# Editing a nanobody against a Lentilactobacillus DUF5082 protein

The target is a DUF5082 domain-containing protein from Lentilactobacillus, possibly a single domain of it, and the binder is a nanobody. Every structure and binding outcome here is predicted by computer, not measured.

Target sequence: MDVTINQKFEALTNELHQTQAELADTRRELDKVKQNAPKSRRSGEWQKLRKEINEYVNSLDGKTAGRTWALIDAINTVIRFHVNIRNVNQINETNIDEARKTFEALKKIV

Starting nanobody: QVQLQESGGGLVQPGGSLRLSCAASGSISGIPVMGWYRQVPGKERELVATIFPANFPIFADSARGRFTISRGNAKNTVYLQMNNLKPEDTAVYYCWSLDLSTGLTPTWGQGTQVTVSS

Backbone model:
């Protein structure tokens, strides 16, 4: 058997094992990133609040005269004013509690 | 602090109309939410109408179709136009606002009497 062929076979086998090890390490690192990916509680908390606002307003059929989006916009506008932000995407851990308090207060006057 | 003053109440016959006004004074760079409650003696205050940003109105069932709510040009005044008044509309009408700069507690006016009687 040719020594050169055996040397090439061993080199390819080692490269395969190194590639497999790198893949496993990359997969572990990806799993870490997935676990540590920011499920930003604050970003997630805004998405929960937004969903709650939308669900609440959609439950008010009749009161909105079919203009549910206008009331959702109005509620979001009041929240932005109270927490002093330009965009609801700026809701985060520092202002989510005040944003929720604002929404709860507004529910009492709808 | 915002201060609210109602006016326009009075005595009217059934089927008549009244327009209530509420003037806000104090820090007025735009009050995003204002509205009206009413109270019959011995009962709790009852929401009548709320006006939200972009002049979006919400009405209690008893007011819908008969009442309208609007802001004045300076946006520091709110009007309640009450049409086709009925004896059960007799109450003290209170203007209120949410002053967001100091909290979420409403500021109330002193009230104006509306009496619907033949």
């Amino acid at each position: 058997m040719d020594v050169t062929i055996n040397q090439k076979f061993e080199a390819l086998t080692n490269e395969l094992h190194q590639t497999q090890a790198e893949l496993a390490d990359t997969r572990r690192e990806l799993d870490k990133v997935k676990q540590n990916a920011p499920k930003s509680r604050r970003s997630g908390e805004w998405q929960k609040l937004r969903k709650e606002i939308n669900e609440y307003v959609n439950s008010l059929d009749g009161k909105t005269a079919g203009r549910t989006w206008a009331l959702i916009d109005a509620i979001n506008t009041v929240i932005r004013f109270h927490v002093n932000i330009r965009n609801v995407n700026q809701i985060n851990e520092t202002n989510i509690d005040e944003a929720r308090k604002t929404f709860e207060a507004l529910k009492k006057i709808v | 602090q915002v201060q609210l003053q109602e006016s326009g109440g009075g005595l009217v016959q059934p089927g008549g109309s009244l327009r209530l006004s509420c003037a806000a004074s104090g820090s007025i760079s735009g009050i995003p939410v204002m509205g009206w409650y009413r109270q019959v003696p011995g009962k709790e205050r009852e929401l009548v109408a709320t006006i939200f940003p972009a002049n979006f109105p919400i009405f209690a069932d008893s007011a819908r179709g008969r009442f309208t709510i609007s802001r004045g040009n300076a946006k520091n005044t709110v009007y309640l136009q009450m049409n086709n008044l009925k004896p059960e509309d007799t109450a003290v009408y209170y203007c209120w606002s949410l002053d967001l700069s100091t909290g979420l507690t409403p500021t109330w006016g002193q009230g104006t009497q509306v009496t619907v009687s033949s």

Numbering runs sequentially along each chain, not by an antibody scheme. The starting design sits on a largely helical surface. In CDR2, F52, P53, F56 and I58 cover a mostly nonpolar patch that includes target L71, A74, V78 and V110. Binder L47, T50 and W96 surround target I109, with T50 hydrogen-bonding to its backbone. CDR1 touches target V78 and F81, while L100 and L104 in CDR3 meet target H82.

## Round 1: F52S and L104M

With F52S and L104M, predicted affinity falls sharply. The variant cannot be placed reliably, so its contacts are unknown. Serine is probably too small and polar to replace a ring spanning target L71, A74, I109 and V110, though M104 may share the blame.

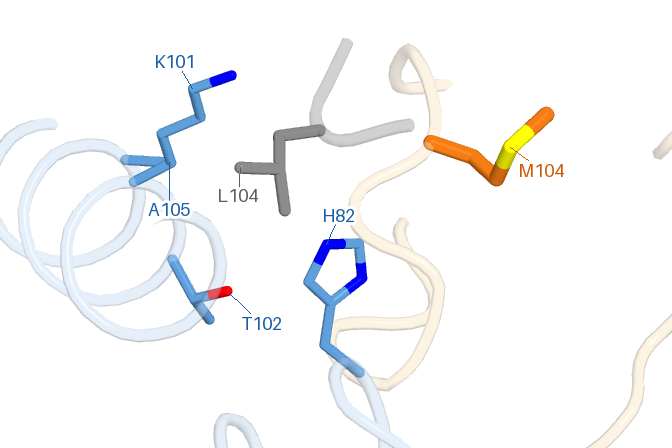
L104M laid onto the earlier pose beside target H82, K101, T102 and A105, with the old side chain gray, the new orange and target residues blue. The close-ups each come from a single predicted structure, whose polar contacts are dashed; the text goes by what most predictions agree on, which may be fewer bonds.

## Round 2: I58Y and L104I

The I58Y and L104I variant underperforms badly in silico, and no convincing pose emerges. Tyrosine may crowd the spot between target K63 and V110, while isoleucine branches closer to the backbone than leucine and may fit less well against target H82.

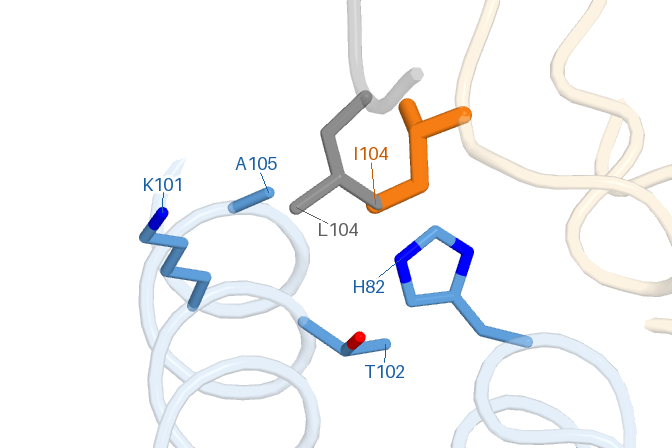
L104I laid onto the earlier pose, with target H82, K101, T102 and A105.

## Round 3: P53Q, F56Y, L98Y and G103N

Combining P53Q, F56Y, L98Y and G103N sends predicted affinity far down. All four add polar groups, and glutamine replaces a rigid proline that lay against target A74, T77 and V78. Without a dependable pose, no one cause can be identified.

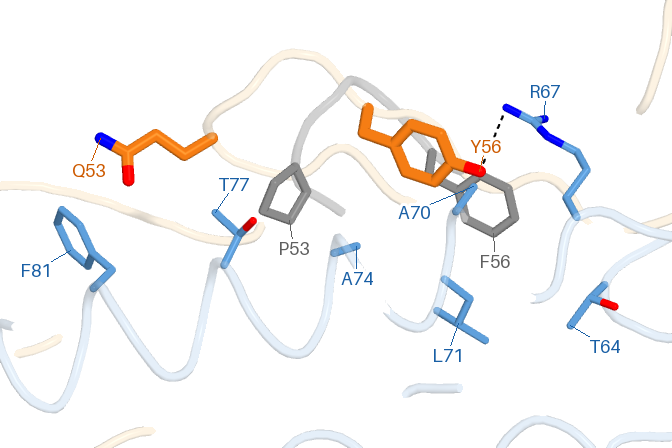
F56Y and P53Q, with target residues including R67, L71, A74 and T77.

## Round 4: I58V and G103W

I58V with G103W underperforms the starting design by a wide margin in silico. The shorter V58 keeps target V110 but loses K63. W103 reaches target V78 and hydrogen-bonds to H82, yet binder L100 stops nestling against both. The tryptophan seems to displace a useful neighbor.

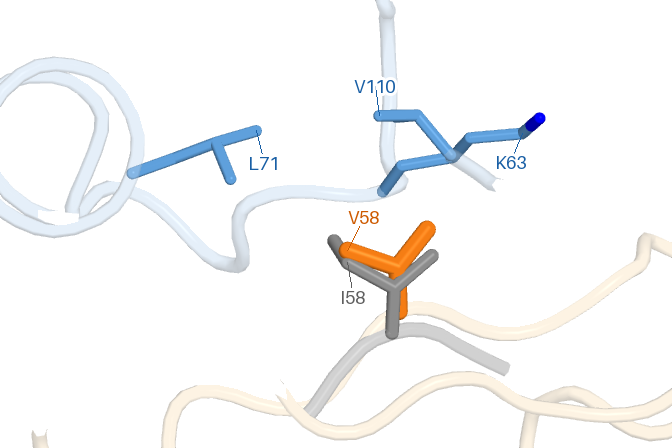
I58V, with target K63, L71 and V110.

## Round 5: F56V and L100E

After F56V and L100E, predicted affinity falls steeply, and the binding pose is uncertain. Valine removes a ring that covered target T64, R67, A70 and L71. Glutamate puts a charge where leucine lay against target V78 and H82, and charges are costly to bury.

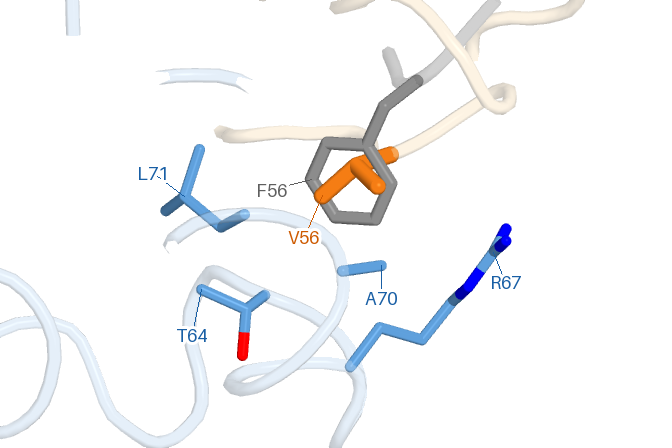
F56V, with target T64, R67, A70 and L71.

## Round 6: P32G, P53A, F56L and L104I

Together, P32G, P53A, F56L and L104I greatly underperform in silico, leaving no trustworthy pose. Losing the prolines against target F81 and A74 may loosen CDR1 and CDR2. L104I has now appeared in two large setbacks, though never alone.

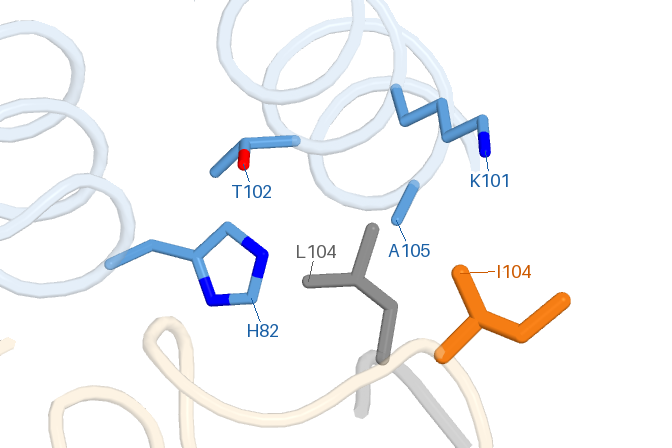
L104I laid onto the earlier pose, near target H82, K101, T102 and A105.

## Round 7: L98I and L100Y

L98I and L100Y leave predicted affinity about level, so the starting design stays. Y100 retains target V78 and the backbone hydrogen bond to H82, and reaches target T102 and L106. I98 gives up leucine's faint contacts, and binder P32 loses target F81. Gains and losses apparently cancel.

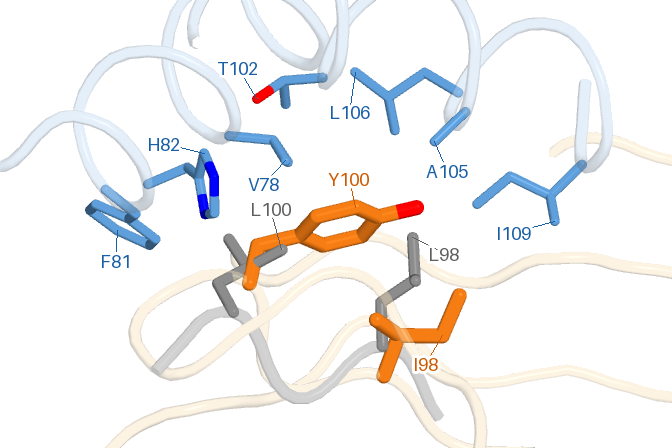
L100Y and L98I, with target residues including V78, H82, T102 and L106.

## Round 8: I31F, F56V, L100P and T102R

The variant with I31F, F56V, L100P and T102R outperforms the starting design in silico, and all four edits are carried forward. P100 keeps target V78 and H82, including the backbone hydrogen bond, and adds F81; its ring may steady CDR3. F31 grazes target F81, V56 retains only A70 and L71, and R102 makes no lasting contact. Binder Y37 also hydrogen-bonds to the target K108 backbone.

No edit can take the credit alone. Still, valine is evidently tolerated at 56, which shifts suspicion in round 5 toward L100E.

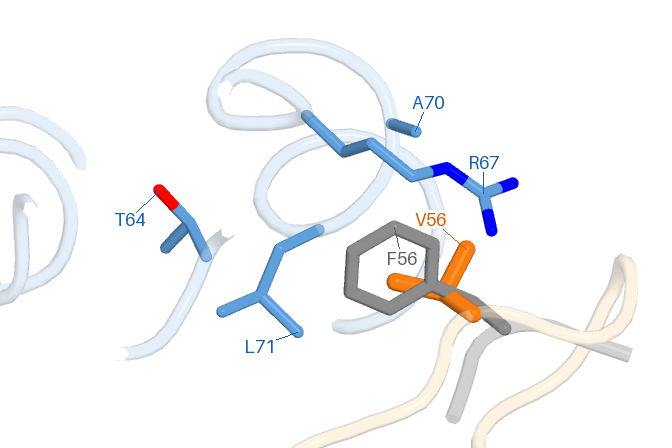
F56V, shown with target T64, R67, A70 and L71.

## Round 9: A54G and F59I

With A54G and F59I, predicted affinity rises, making this the best design so far. Like the residues they replace, G54 only brushes target R67 and I59 only brushes K63, and binder Y37 loses its new hydrogen bond. The contacts do not explain the gain.

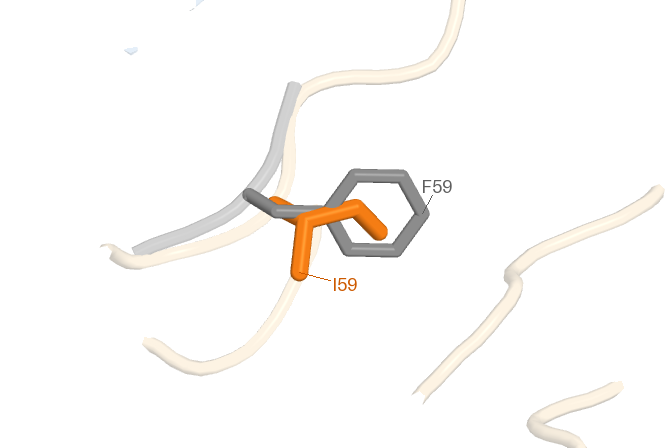
F59I, with no target residue close enough to be drawn.

## Round 10: V33I, P100L, R102T and T105E

V33I, P100L, R102T and T105E bring a large fall in predicted affinity. I33 still meets target I109, and binder positions 102 and 105 stay clear of the target. The visible loss is at 100, where leucine keeps target V78 but drops F81, H82 and the backbone hydrogen bond. Leucine reached H82 in the starting design, so its fit seems to depend on its surroundings.

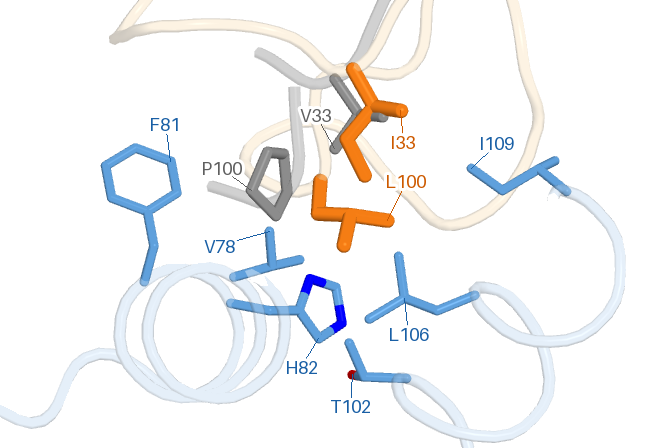
P100L and V33I, with target residues including V78, F81, H82 and I109.

## Round 11: F31I and L104F

F31I plus L104F underperforms the best design so far in silico. I31 touches target F81, as F31 did. F104 keeps target H82, T102 and A105 but loses K101. Leucine may suit that site better than a flat ring, although the reversion at 31 could also matter.

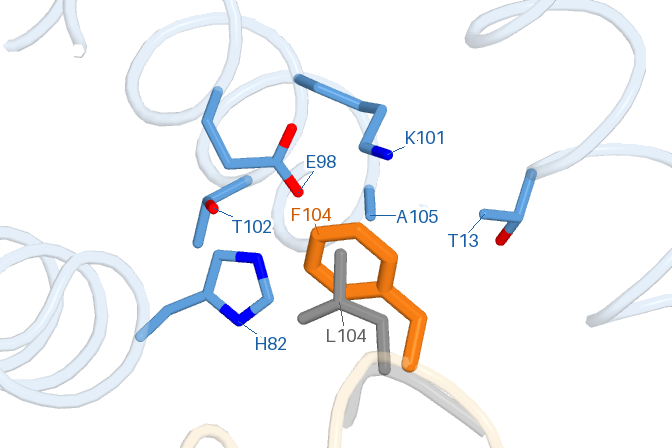
L104F, with the old binder laid onto the new pose and target residues including H82, K101, T102 and A105.

## Round 12: P32F and P106Y

Predicted affinity under P32F and P106Y rises, and both edits are kept. Binder Y106 rests against target I109, which the proline did not reach, while F32 has no stable contact. Binder P53 gains target A74, although P100 loses F81 and R64 sits near the similarly charged target K63. Extra cover for the nonpolar I109 is a plausible reason for the gain.

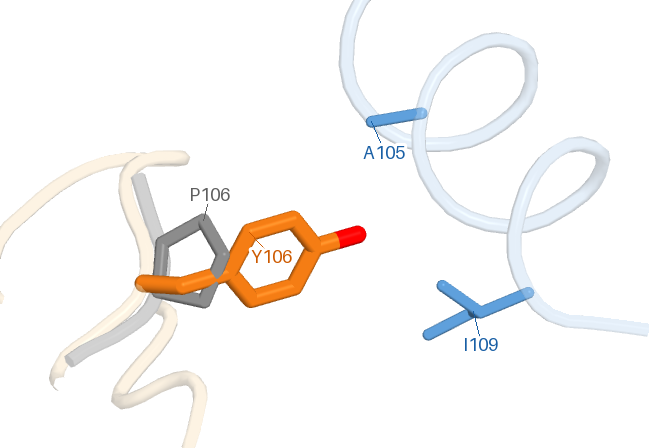
P106Y, with target A105 and I109.

## Round 13: P53G, L98V, P100G and Y106F

P53G, L98V, P100G and Y106F together underperform heavily in silico, and the complex cannot be modelled with confidence. Glycines replace the prolines that flanked target V78, removing nonpolar surface and loop rigidity at once. That is a likely cause, but not an isolated one.

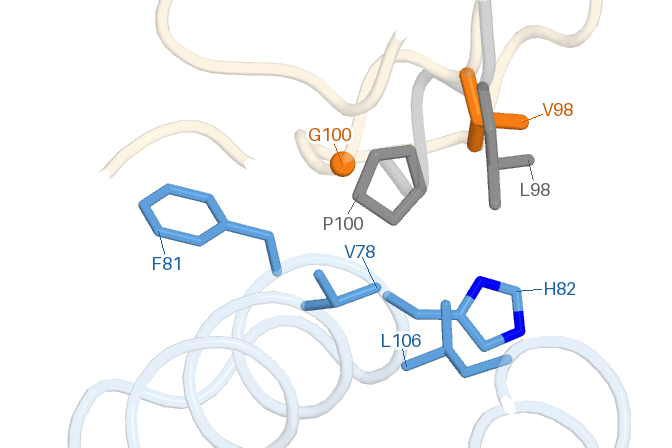
P100G and L98V laid onto the earlier pose, with target V78, F81, H82 and L106.

## Round 14: V33I, P100Y, G103Q and Y106F

With V33I, P100Y, G103Q and Y106F, predicted affinity falls. F106 still covers target I109, and Q103 stays marginal. Y100 keeps its backbone hydrogen bond but trades side-chain contact with target H82 for F81. I33 loses target V78, and P53 loses A74, so larger side chains may be disturbing a close fit.

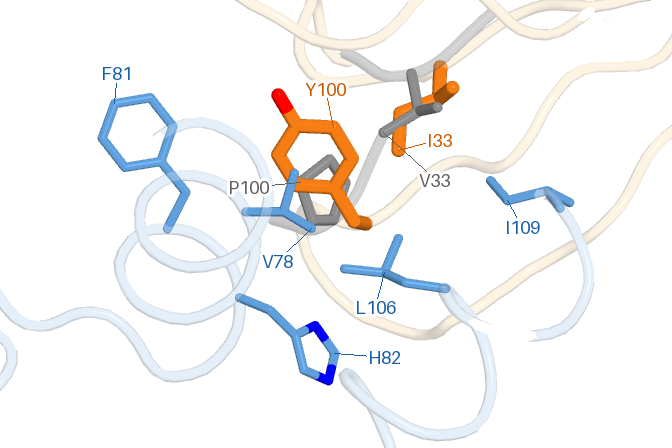
P100Y and V33I, with target V78, F81, H82, L106 and I109.

## Round 15: G103K and Y106S

G103K and Y106S leave the design far behind the best so far in silico. Neither new side chain holds onto the target: S106 gives up target I109, and K103 loses glycine's light touch on H82. Binder P100 also stops resting against H82. This fits a useful role for the ring at 106, though the lysine may hurt too.

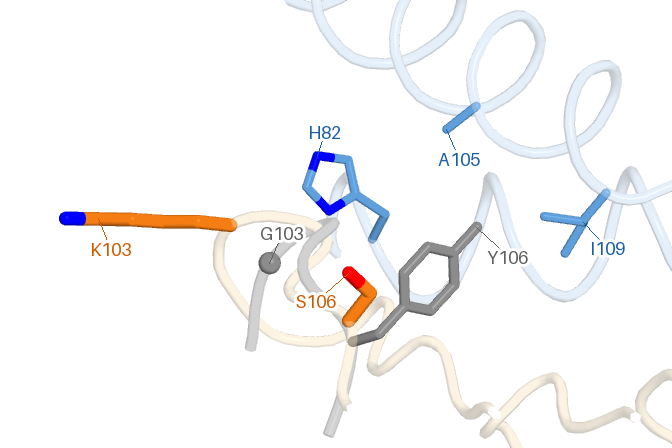
Y106S and G103K, with target H82, A105 and I109.

## Round 16: F52Y and I58M

For F52Y and I58M, predicted affinity falls a long way. Y52 keeps target L71, A74 and V110 but loses I109, and binder T50 no longer lies snugly against I109. M58 trades target V110 for T64 and L71. A hydroxyl may be unwelcome in this nonpolar patch, and the flexible methionine may hold it less firmly.

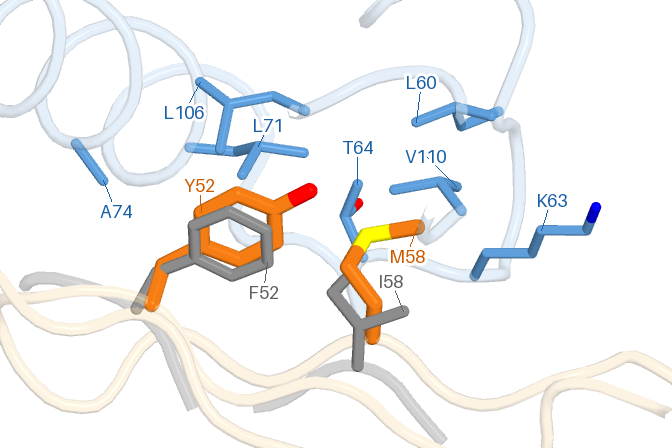
F52Y and I58M, with target residues including K63, T64, L71, A74 and V110.

## Round 17: F52L, G54Y, I58L and G103T

The F52L, G54Y, I58L and G103T variant underperforms markedly in silico, and the pose shifts. The smaller L52 loses target L71 and I109. Y54 reaches target D73 and A74 and hydrogen-bonds to T77, L58 spreads to T64 and L71, and T103 only skims H82. The new contacts apparently cannot make up for disturbing the original fit.

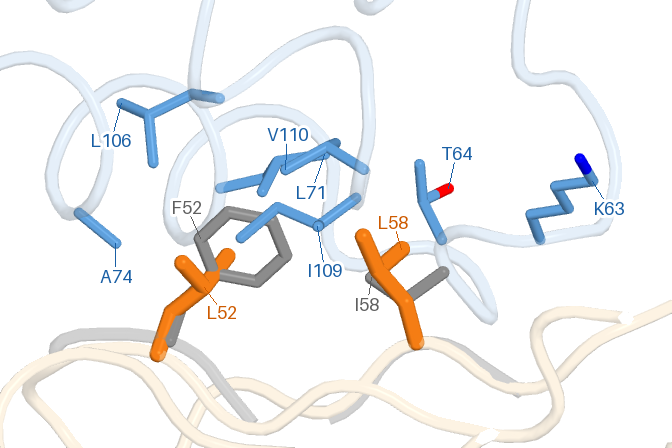
F52L and I58L, with the old binder laid onto the new pose and target residues including K63, L71, I109 and V110.

## Round 18: P53V and G54R

P53V with G54R causes a steep fall in predicted affinity. R54 forms a salt bridge with target D73, but V53 leaves target A74 and V78 for T77. A salt bridge at the edge of the site probably repays little of the lost nonpolar contact and loop shape.

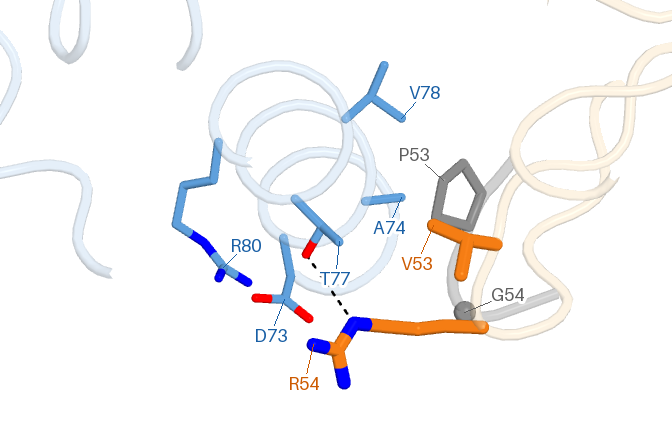
P53V and G54R, with the old binder laid onto the new pose and target D73, A74, T77, V78 and R80.

## What this target wants from a binder

The best design overall comes from round 12 and carries I31F, P32F, A54G, F56V, F59I, L100P, T102R and P106Y. It far outperforms the start in silico, with a confidently predicted interface.

Final nanobody: QVQLQESGGGLVQPGGSLRLSCAASGSISGFFVMGWYRQVPGKERELVATIFPGNVPIIADSARGRFTISRGNAKNTVYLQMNNLKPEDTAVYYCWSLDPSRGLTYTWGQGTQVTVSS

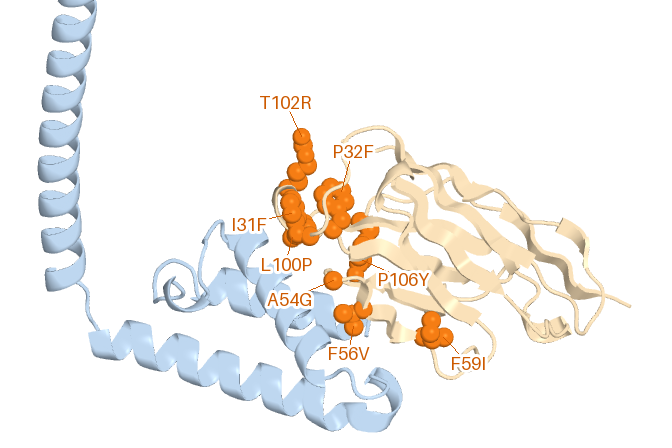
The whole final complex, with the target pale blue, the binder pale orange and side chains that differ from the start as orange spheres.

Since edits always came in groups, preferences at single positions are inferences. The predictions favor close nonpolar cover of target L71, A74, V78, I109 and V110. In CDR2, that means phenylalanine at 52, proline at 53 and isoleucine at 58, with valine sufficient at 56. Target I109 is best enclosed by binder V33, L47, T50, W96 and an aromatic ring at 106.

At the other end, the predictions favor a nonpolar residue at binder 31 against target F81, proline at 100 with its backbone hydrogen bond to target H82, glycine at 103 and leucine at 104. They disfavor polar replacements at 52, a charge at 100, glycine in place of the interface prolines, and large side chains at 54 or 103, even when these offer a new hydrogen bond or salt bridge.